Predicted effects of mutations in a nanobody against a GreA/GreB domain protein

The target was the transcription elongation factor GreA/GreB C-terminal domain-containing protein from Pararcticibacter amylolyticus.

Target sequence: MVRETRLILTETDFRLLTEFLMEDLHMPVYNRKKLQWKLKTARIVDKEWLPLNVVTTNSNVLVLNTTKNQTFTVHIVSPEDYDGSSHQILVSDPLAVALLGYSRGEDVECELPSGINRLKVLSVCQLSTGEVLV

Starting nanobody, numbered sequentially rather than by an antibody scheme: EVQLVESGGGLVQAGGSLRLSCAASGFTVSGAYMTWYRQAPGKEREWVAAIFSSGGTNYADSVKGRFTISRDNSKNTVYLQMNSLKPEDTAVYYCNVTYFDSSDNLVGYWGQGTQVTVSS

Predicted complex (target, then binder):
Amino acid sequence: MVRETRLILTETDFRLLTEFLMEDLHMPVYNRKKLQWKLKTARIVDKEWLPLNVVTTNSNVLVLNTTKNQTFTVHIVSPEDYDGSSHQILVSDPLAVALLGYSRGEDVECELPSGINRLKVLSVCQLSTGEVLV
Amino acid sequence: EVQLVESGGGLVQAGGSLRLSCAASGFTVSGAYMTWYRQAPGKEREWVAAIFSSGGTNYADSVKGRFTISRDNSKNTVYLQMNSLKPEDTAVYYCNVTYFDSSDNLVGYWGQGTQVTVSS
Repeated sequence: MVRETRLILTETDFRLLTEFLMEDLHMPVYNRKKLQWKLKTARIVDKEWLPLNVVTTNSNVLVLNTTKNQTFTVHIVSPEDYDGSSHQILVSDPLAVALLGYSRGEDVECELPSGINRLKVLSVCQLSTGEVLV
Repeated sequence: EVQLVESGGGLVQAGGSLRLSCAASGFTVSGAYMTWYRQAPGKEREWVAAIFSSGGTNYADSVKGRFTISRDNSKNTVYLQMNSLKPEDTAVYYCNVTYFDSSDNLVGYWGQGTQVTVSS
């Protein structure tokens, strides 16, 4: 899953992921190496310049796990916005760590308890600051 | 040995200015992600400002327009210029660095902090 085009992170997402990486000692080695590569190589932009199809915090992401042939939706949130609503995951969740910075139509691999899984980003709906899913 | 030494804190009247310094040794600030955080008594540590290896900067909404982070590569030092200070800016200010070591591992270090007190 090596790409020629750089992944794109907002400045906020870069900070949150960096903070998580520095504090977490239990991340699978596979996921840790991929996150370090993401942080080293990604293009960092202001939220206003982030392309609309890029996975970011405060987005709803429709994902296909092609390894298990399962489709699901996640709402990636920052810790300050987390309220335990259905489908919410923190930036520290392995799925969020893997998906952040990827665009609609792209594939990403991450290690889950079942082993390495391939995920395809089917759609991204970026939410405005302060919007809440109901 | 990586070290960060903050300085420049002190007591200042509301509306005043201070410049904090974070002198670095054991790495070069030009290739690093440098941040300032602050922590007021009884509150959680709060992110304030960041400067990227590219030179790009970002600020928390509460300080945007009043604080400026900058870097002097020749002195291996990062600064936080704080203008139009308010009593709510009172906190211990911490410098943090994150960079990739020679093995491509992301490593991070904290300074010991410098007290800023803004009186009304």

All structures and binding outcomes described here were computed, and none rests on a measured affinity.

1. The first design changed nanobody Phe52 to Tyr, Thr98 to Val and Asn105 to Asp, and was predicted to impair binding severely. In the starting sequence, Phe52 of CDR2 lay against target Glu11, Phe14 and Ile44. In CDR3, Thr98 met target Thr18 and Met22, while Asn105 was peripheral. The variant could not be placed reliably, so the contacts offered no explanation, and the starting nanobody remained the parent sequence.

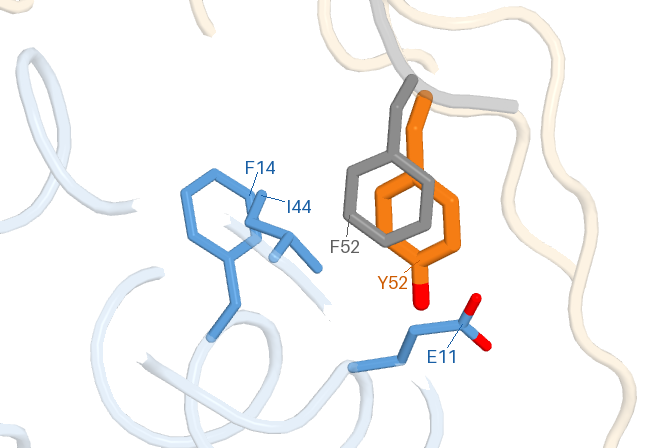
Phe52 to Tyr is shown with the old side chain in gray, the new one in orange, and target Glu11, Phe14 and Ile44 in blue. Dashes in these pictures mark polar contacts in a single prediction; only those that persist from model to model count as bonds in the text.

2. Combining Thr57 to Phe, Leu106 to Ile and Val107 to Glu had a strongly negative predicted effect. Leu106 of CDR3 had rested on target Leu21 and Met22 and made a backbone hydrogen bond to target Gln36, whereas the other two residues only grazed the surface. No dependable complex emerged. Altered branching at 106 or a charge near the nonpolar methionine might have been responsible, but these could not be separated.

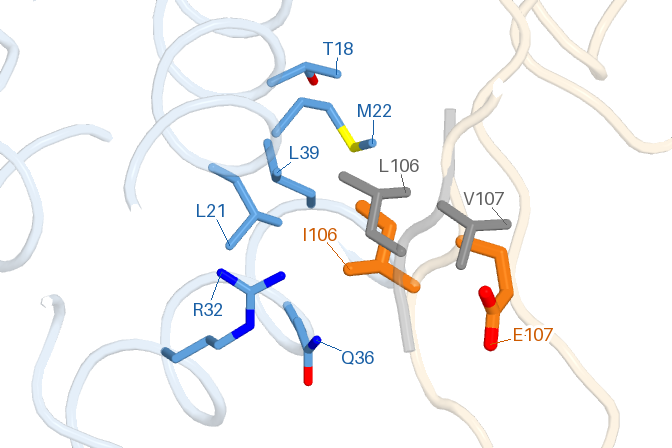
Leu106 to Ile and Val107 to Glu are shown near target Thr18, Leu21, Met22 and Gln36.

3. Phe100 to Ile, made alone, was computed to be highly unfavorable. The original CDR3 ring had lain against Gln36, Leu39 and Lys40 on a helical stretch of the target. Although the variant gave no trustworthy structure, isoleucine is also hydrophobic, which suggested that this site depended on the reach or flat face of the ring.

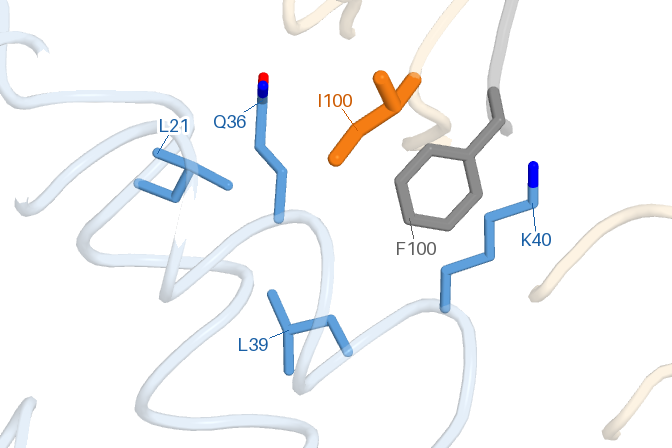
Phe100 to Ile is overlaid on the parent complex beside target Leu21, Gln36, Leu39 and Lys40.

4. Together, Tyr33 to Ile, Phe52 to His and Val107 to Glu were predicted to be very harmful. Tyr33 of CDR1 had covered target Phe14 and Thr18, sharing the phenylalanine with nanobody Phe52, and Val107 had only brushed target Met22. Disturbing this aromatic cluster was a plausible cause, but the binding mode was uncertain and no single mutation could be blamed.

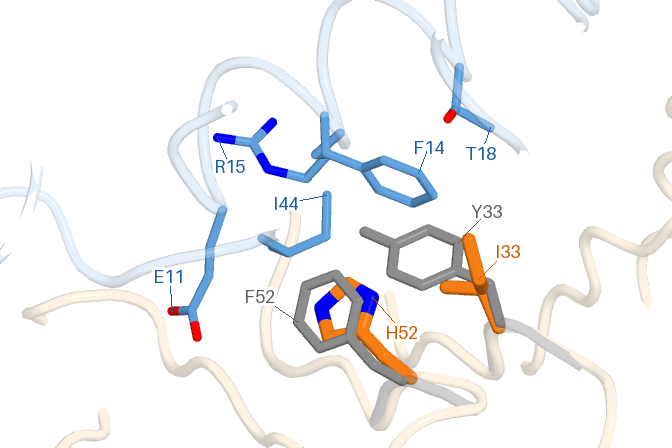
Phe52 to His and Tyr33 to Ile are superimposed on the parent complex near target Glu11, Phe14, Thr18 and Ile44.

5. The design carrying Ser53 to Pro, Asn58 to Leu and Asn105 to Asp was predicted to improve binding and became the parent sequence. In CDR2, Asn58 had hydrogen bonded to target Glu11; leucine gave up that bond and lay against target Glu11 and Arg15. Position 53 made no lasting contact, position 105 stayed marginal, and Leu106 lost its backbone bond to target Gln36. Nonpolar packing against the carbon stems of the charged residues may have outweighed these losses, although Leu58 was not tested alone.

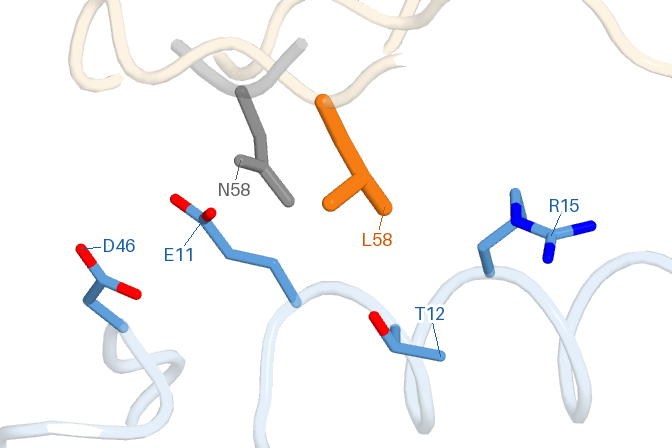
Asn58 to Leu is shown with target Glu11, Thr12, Arg15 and Asp46.

6. Gly31 to Asn, with the reversions Pro53 to Ser and Asp105 to Asn, was predicted to be harmless but brought no gain, and was not retained. Positions 31 and 53 had no persistent target contact before or after, and residue 105 still skimmed target Gln36. The backbone bond from Leu106 to that glutamine returned. The result pointed to Leu58 as the likely source of the preceding improvement.

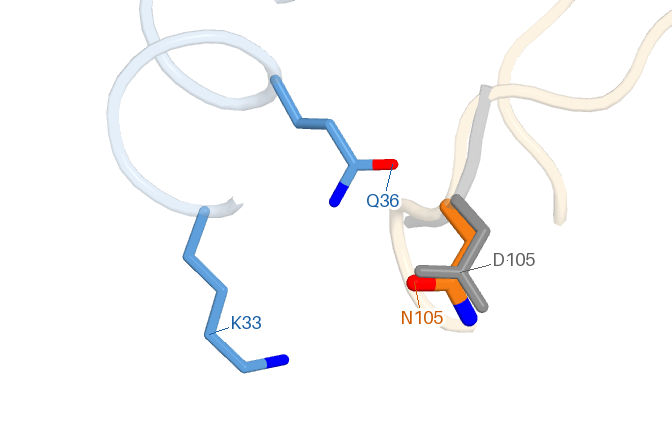
Asp105 to Asn is shown beside target Lys33 and Gln36.

7. For Pro53 to Ser, Leu58 to Asn and Thr98 to Val, the predicted effect was negative. Asn58 recovered its hydrogen bond to target Glu11 but lacked leucine's contact with target Arg15. Val98 touched target Thr18 and Met22, where the parent's threonine had met only Thr18. This was consistent with a preference for hydrophobic bulk at 58, though the valine could also have carried a cost.

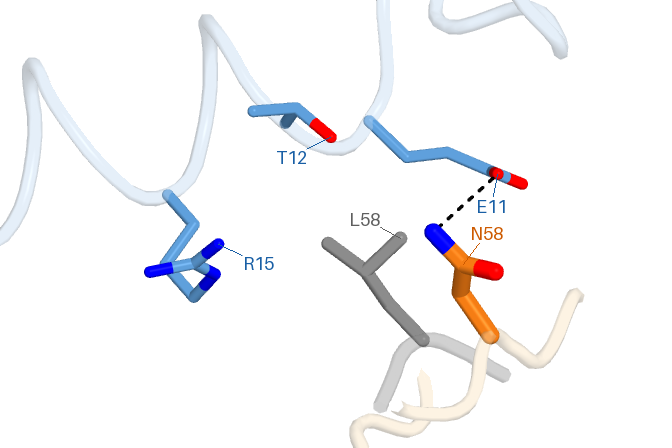
Leu58 to Asn is shown with target Glu11, Thr12 and Arg15.

8. The single mutation Leu58 to Phe was computed to be favorable and was carried forward. Whereas leucine had contacted target Glu11 and Arg15, the ring kept Glu11 and extended to the target's strand residues Ile44 and Val45 and loop residue Asp46. Nanobody Tyr33 and framework Trp47 both gained hydrogen bonds to target Glu11, while Asp104 lost its packing against target Lys40. The larger, flatter side chain appeared to bridge helix and strand, perhaps also settling its neighbors around the glutamate.

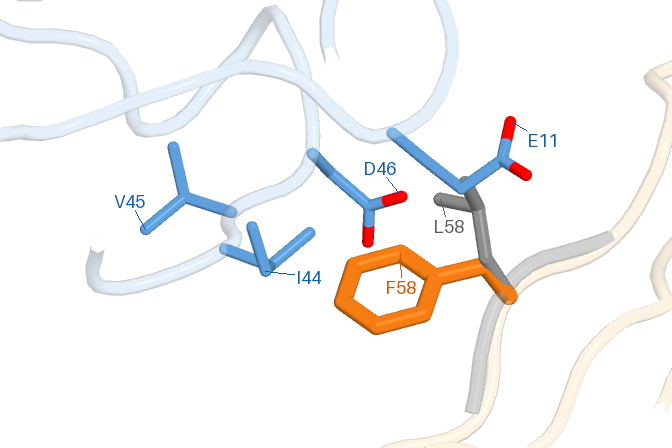
Leu58 to Phe is shown with the previous binder overlaid on the new complex, near target Glu11, Ile44, Val45 and Asp46.

9. Phe100 to Asp, Val107 to Thr and Gly108 to Asp were predicted to impair binding greatly. In the parent sequence, residues 107 and 108 had made only glancing contact with target Met22, while Phe100 was seated on target Gln36, Leu39 and Lys40. The variant had no credible placement. Replacing the ring with a small carboxylate was the likeliest cause, given the result with isoleucine in design 3.

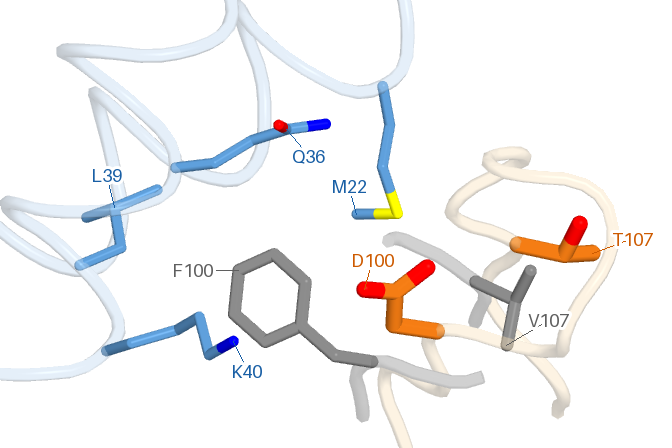
Phe100 to Asp and Val107 to Thr are laid onto the parent complex with target Met22, Gln36, Leu39 and Lys40.

10. A design with Tyr33 to Gly, Phe52 to Leu and Phe100 to Val was computed to be strongly unfavorable. It removed the Tyr33 hydrogen bond to target Glu11, the rings flanking target Phe14, and the ring on target Leu39. So much lost aromatic surface could account for the absence of a reliable complex, but the share of each mutation was unknown.

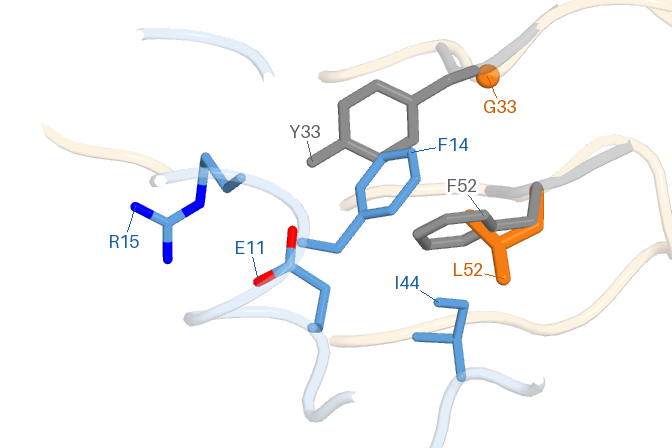
Phe52 to Leu and Tyr33 to Gly are overlaid on the parent complex near target Glu11, Phe14, Arg15 and Ile44.

11. On its own, Phe52 to His had a neutral predicted effect, and the parent sequence was kept. Histidine preserved the packing against target Phe14 and Ile44, and its polar ring hydrogen bonded to target Glu11, which phenylalanine had merely touched. Nanobody Trp47 lost its bond to that glutamate, and Phe100 gained contact with target Leu21. Exchanging one hydrogen bond donor for another may explain the even result.

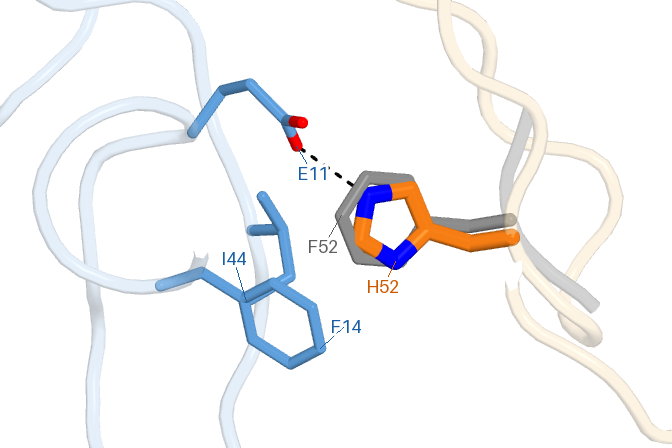
Phe52 to His is shown with target Glu11, Phe14 and Ile44.

12. Phe52 to Leu, Phe58 to Ile and Leu106 to Phe were jointly predicted to be harmful. Leu52 kept the same partners, and Phe106 added target Gln36 to Thr18, Leu21 and Met22. Ile58, however, no longer reached target Ile44, Val45 or Asp46, and nanobody Tyr33 and Trp47 lost their bonds to target Glu11. New packing elsewhere on target Thr18 and Glu19 apparently did not compensate for the losses around position 58.

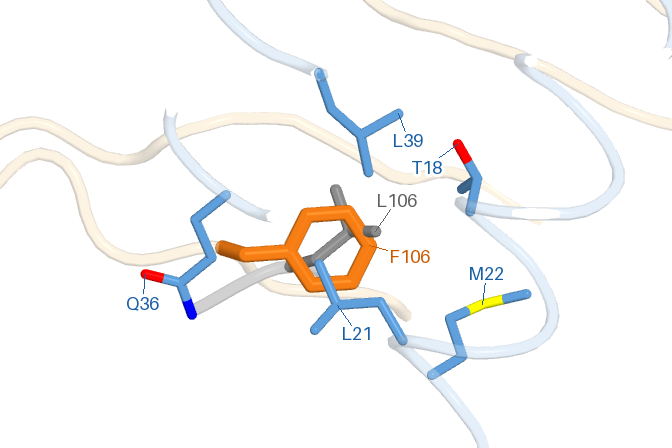
Leu106 to Phe is shown among target Thr18, Leu21, Met22, Gln36 and Leu39.

13. Changing only Tyr33 to Leu produced a large negative predicted effect. The tyrosine had hydrogen bonded to target Glu11 while leaning on target Phe14. Leucine offers neither a hydroxyl nor an aromatic face, and the variant could not be positioned with confidence. Tyr33 therefore seemed important, although which feature mattered more was unresolved.

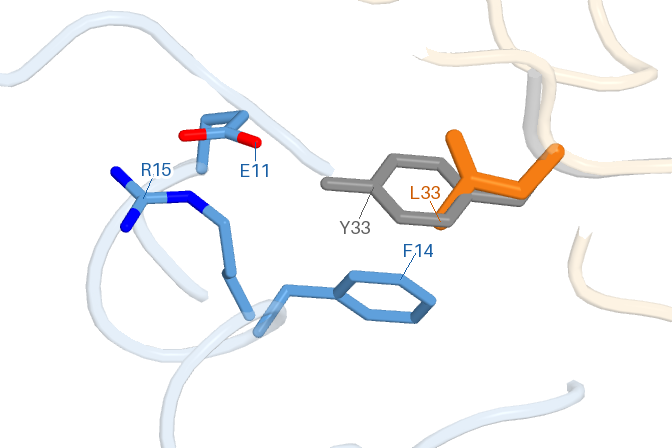
Tyr33 to Leu is superimposed on the parent complex beside target Glu11, Phe14 and Arg15.

14. Val107 to Arg was predicted to be harmless, with no advantage over the parent sequence, and was not adopted. Both side chains made only fleeting contact with target Met22. Tolerance of such a change in size and charge suggested that this CDR3 position lay at the rim of the interface.

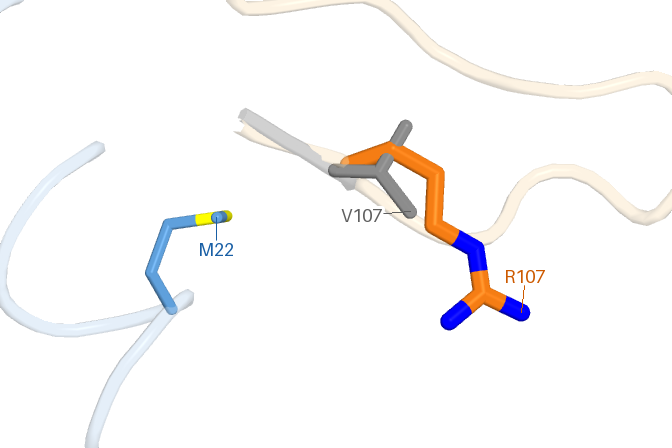
Val107 to Arg is shown next to target Met22.

15. The combination of Tyr33 to Phe, Phe58 to Arg and Phe100 to Leu was computed to be very unfavorable. It deleted the hydroxyl that had bonded to target Glu11, put a flexible cation where a ring had met target Ile44 and Val45, and removed the ring beside target Leu39. No convincing complex was obtained, even though target Glu11 and Asp46 might have attracted the arginine. Any of the three mutations could have contributed.

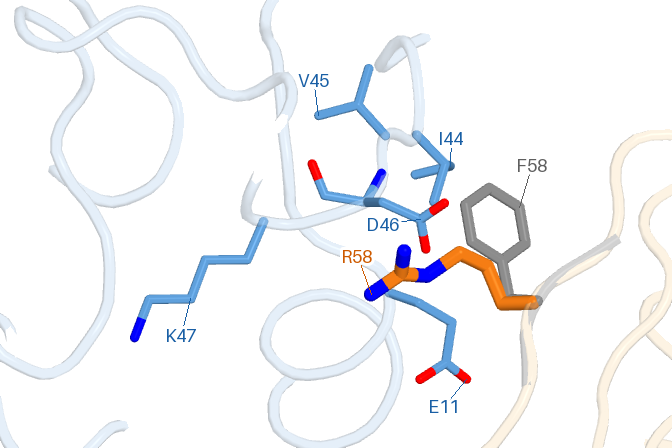
Phe58 to Arg is laid onto the parent complex near target Glu11, Ile44, Val45, Asp46 and Lys47.

16. Phe100 to Trp, Asp104 to Gln and Leu106 to Val were predicted to impair binding sharply. In the parent sequence, Asp104 had formed a salt bridge with target Lys40 and a backbone hydrogen bond to target Gln36, with Phe100 and Leu106 packed on the helical surface. The variant was modelled at a different site, with Trp100 among target Phe72, Val74, Ile89 and their neighbors, Gln104 on target Pro94 and Pro113, and Val106 on target Phe72. The shift suggested that the altered CDR3 no longer suited the original surface.

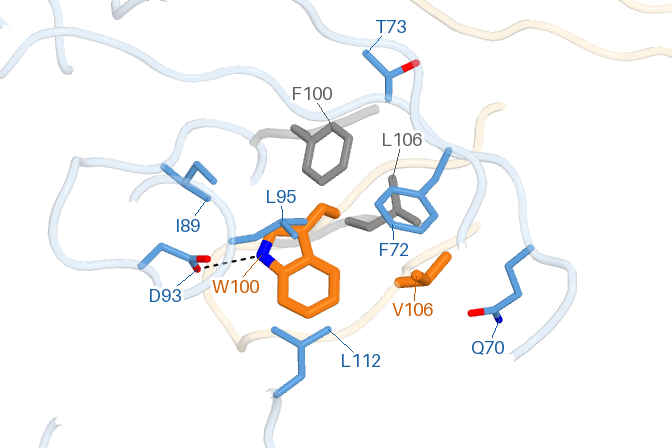
Phe100 to Trp and Leu106 to Val are shown with the previous binder overlaid on the new complex, near target Phe72, Thr73, Ile89, Asp93 and Leu95.

17. With Phe52 to His, Pro53 to Ser and Asp105 to Asn, the predicted effect was positive, and this design became the parent sequence. As in design 11, His52 hydrogen bonded to target Glu11 in place of nanobody Trp47, and Phe100 reached target Leu21. Thr98 also regained target Thr18. Neither Ser53 nor Asn105 held a stable contact, although Asp105 had brushed target Arg32 and Gln36. Since histidine alone had been neutral, the gain seemed to depend on the combination, possibly through loop geometry; the contacts did not fully explain it.

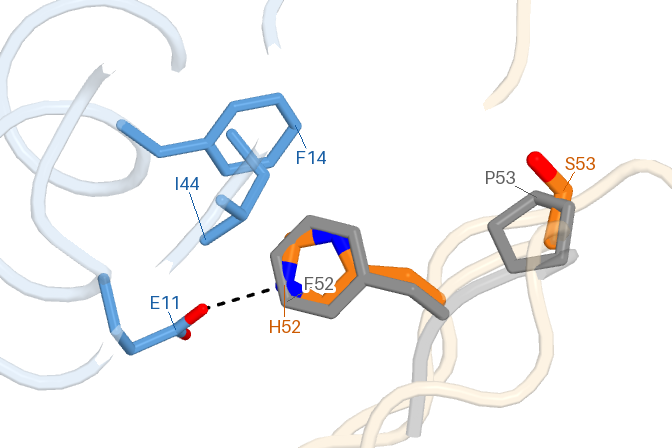
Phe52 to His and Pro53 to Ser are shown with target Glu11, Phe14 and Ile44.

18. Asp104 to Glu was computed to be neither favorable nor unfavorable and was not kept. Glutamate retained both the salt bridge with target Lys40 and the backbone hydrogen bond to target Gloss-free Gln36. The flexible lysine presumably accommodated the extra methylene group.

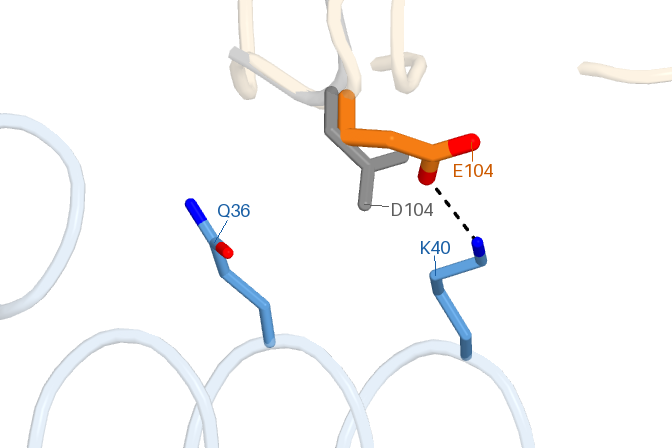
Asp104 to Glu is shown beside target Gln36 and Lys40.

The best sequence overall was that of design 17: EVQLVESGGGLVQAGGSLRLSCAASGFTVSGAYMTWYRQAPGKEREWVAAIHSSGGTFYADSVKGRFTISRDNSKNTVYLQMNSLKPEDTAVYYCNVTYFDSSDNLVGYWGQGTQVTVSS

It was predicted to bind far better than the starting nanobody, yet differed from it only by Phe52 to His and Asn58 to Phe, the mutations at 53 and 105 having been reversed.

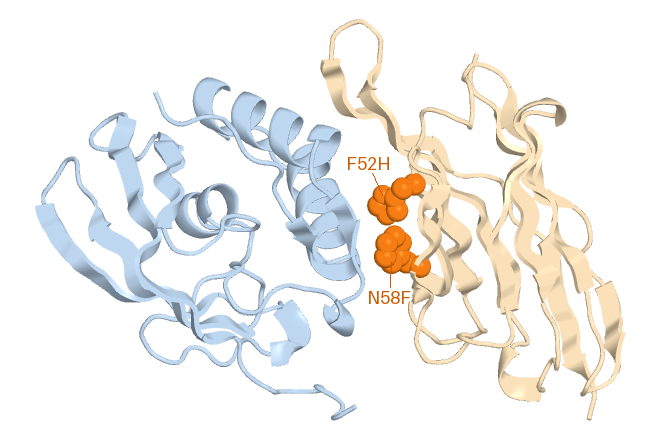
The whole final complex is shown with the target in pale blue, the nanobody in pale orange, and the side chains that differ from the start as orange spheres.

Taken together, the predictions favored a binder that surrounded target Glu11 and Phe14 with aromatic side chains, some able to donate hydrogen bonds. Tyr33 and His52 each bonded to the glutamate and packed against the phenylalanine, while framework Trp47 covered target Glu11 and Arg15. Phenylalanine was also serviceable at 52, with histidine coming out ahead only alongside Ser53 and Asn105. At 58, the preferred residue was phenylalanine, whose ring spanned from target Glu11 to Ile44, Val45 and Asp46.

In CDR3, the predictions favored Phe100 against target Leu21, Gln36, Leu39 and Lys40, and accepted either acidic residue at 104 opposite the lysine. Thr98 met target Thr18, and Leu106 covered target Thr18, Leu21 and Met22, although neither was varied alone. Peripheral position 107 tolerated arginine. The clearest changes to avoid were aliphatic replacements of Tyr33 or Phe100, and every design that altered several of the main contact residues at once was also predicted to impair binding.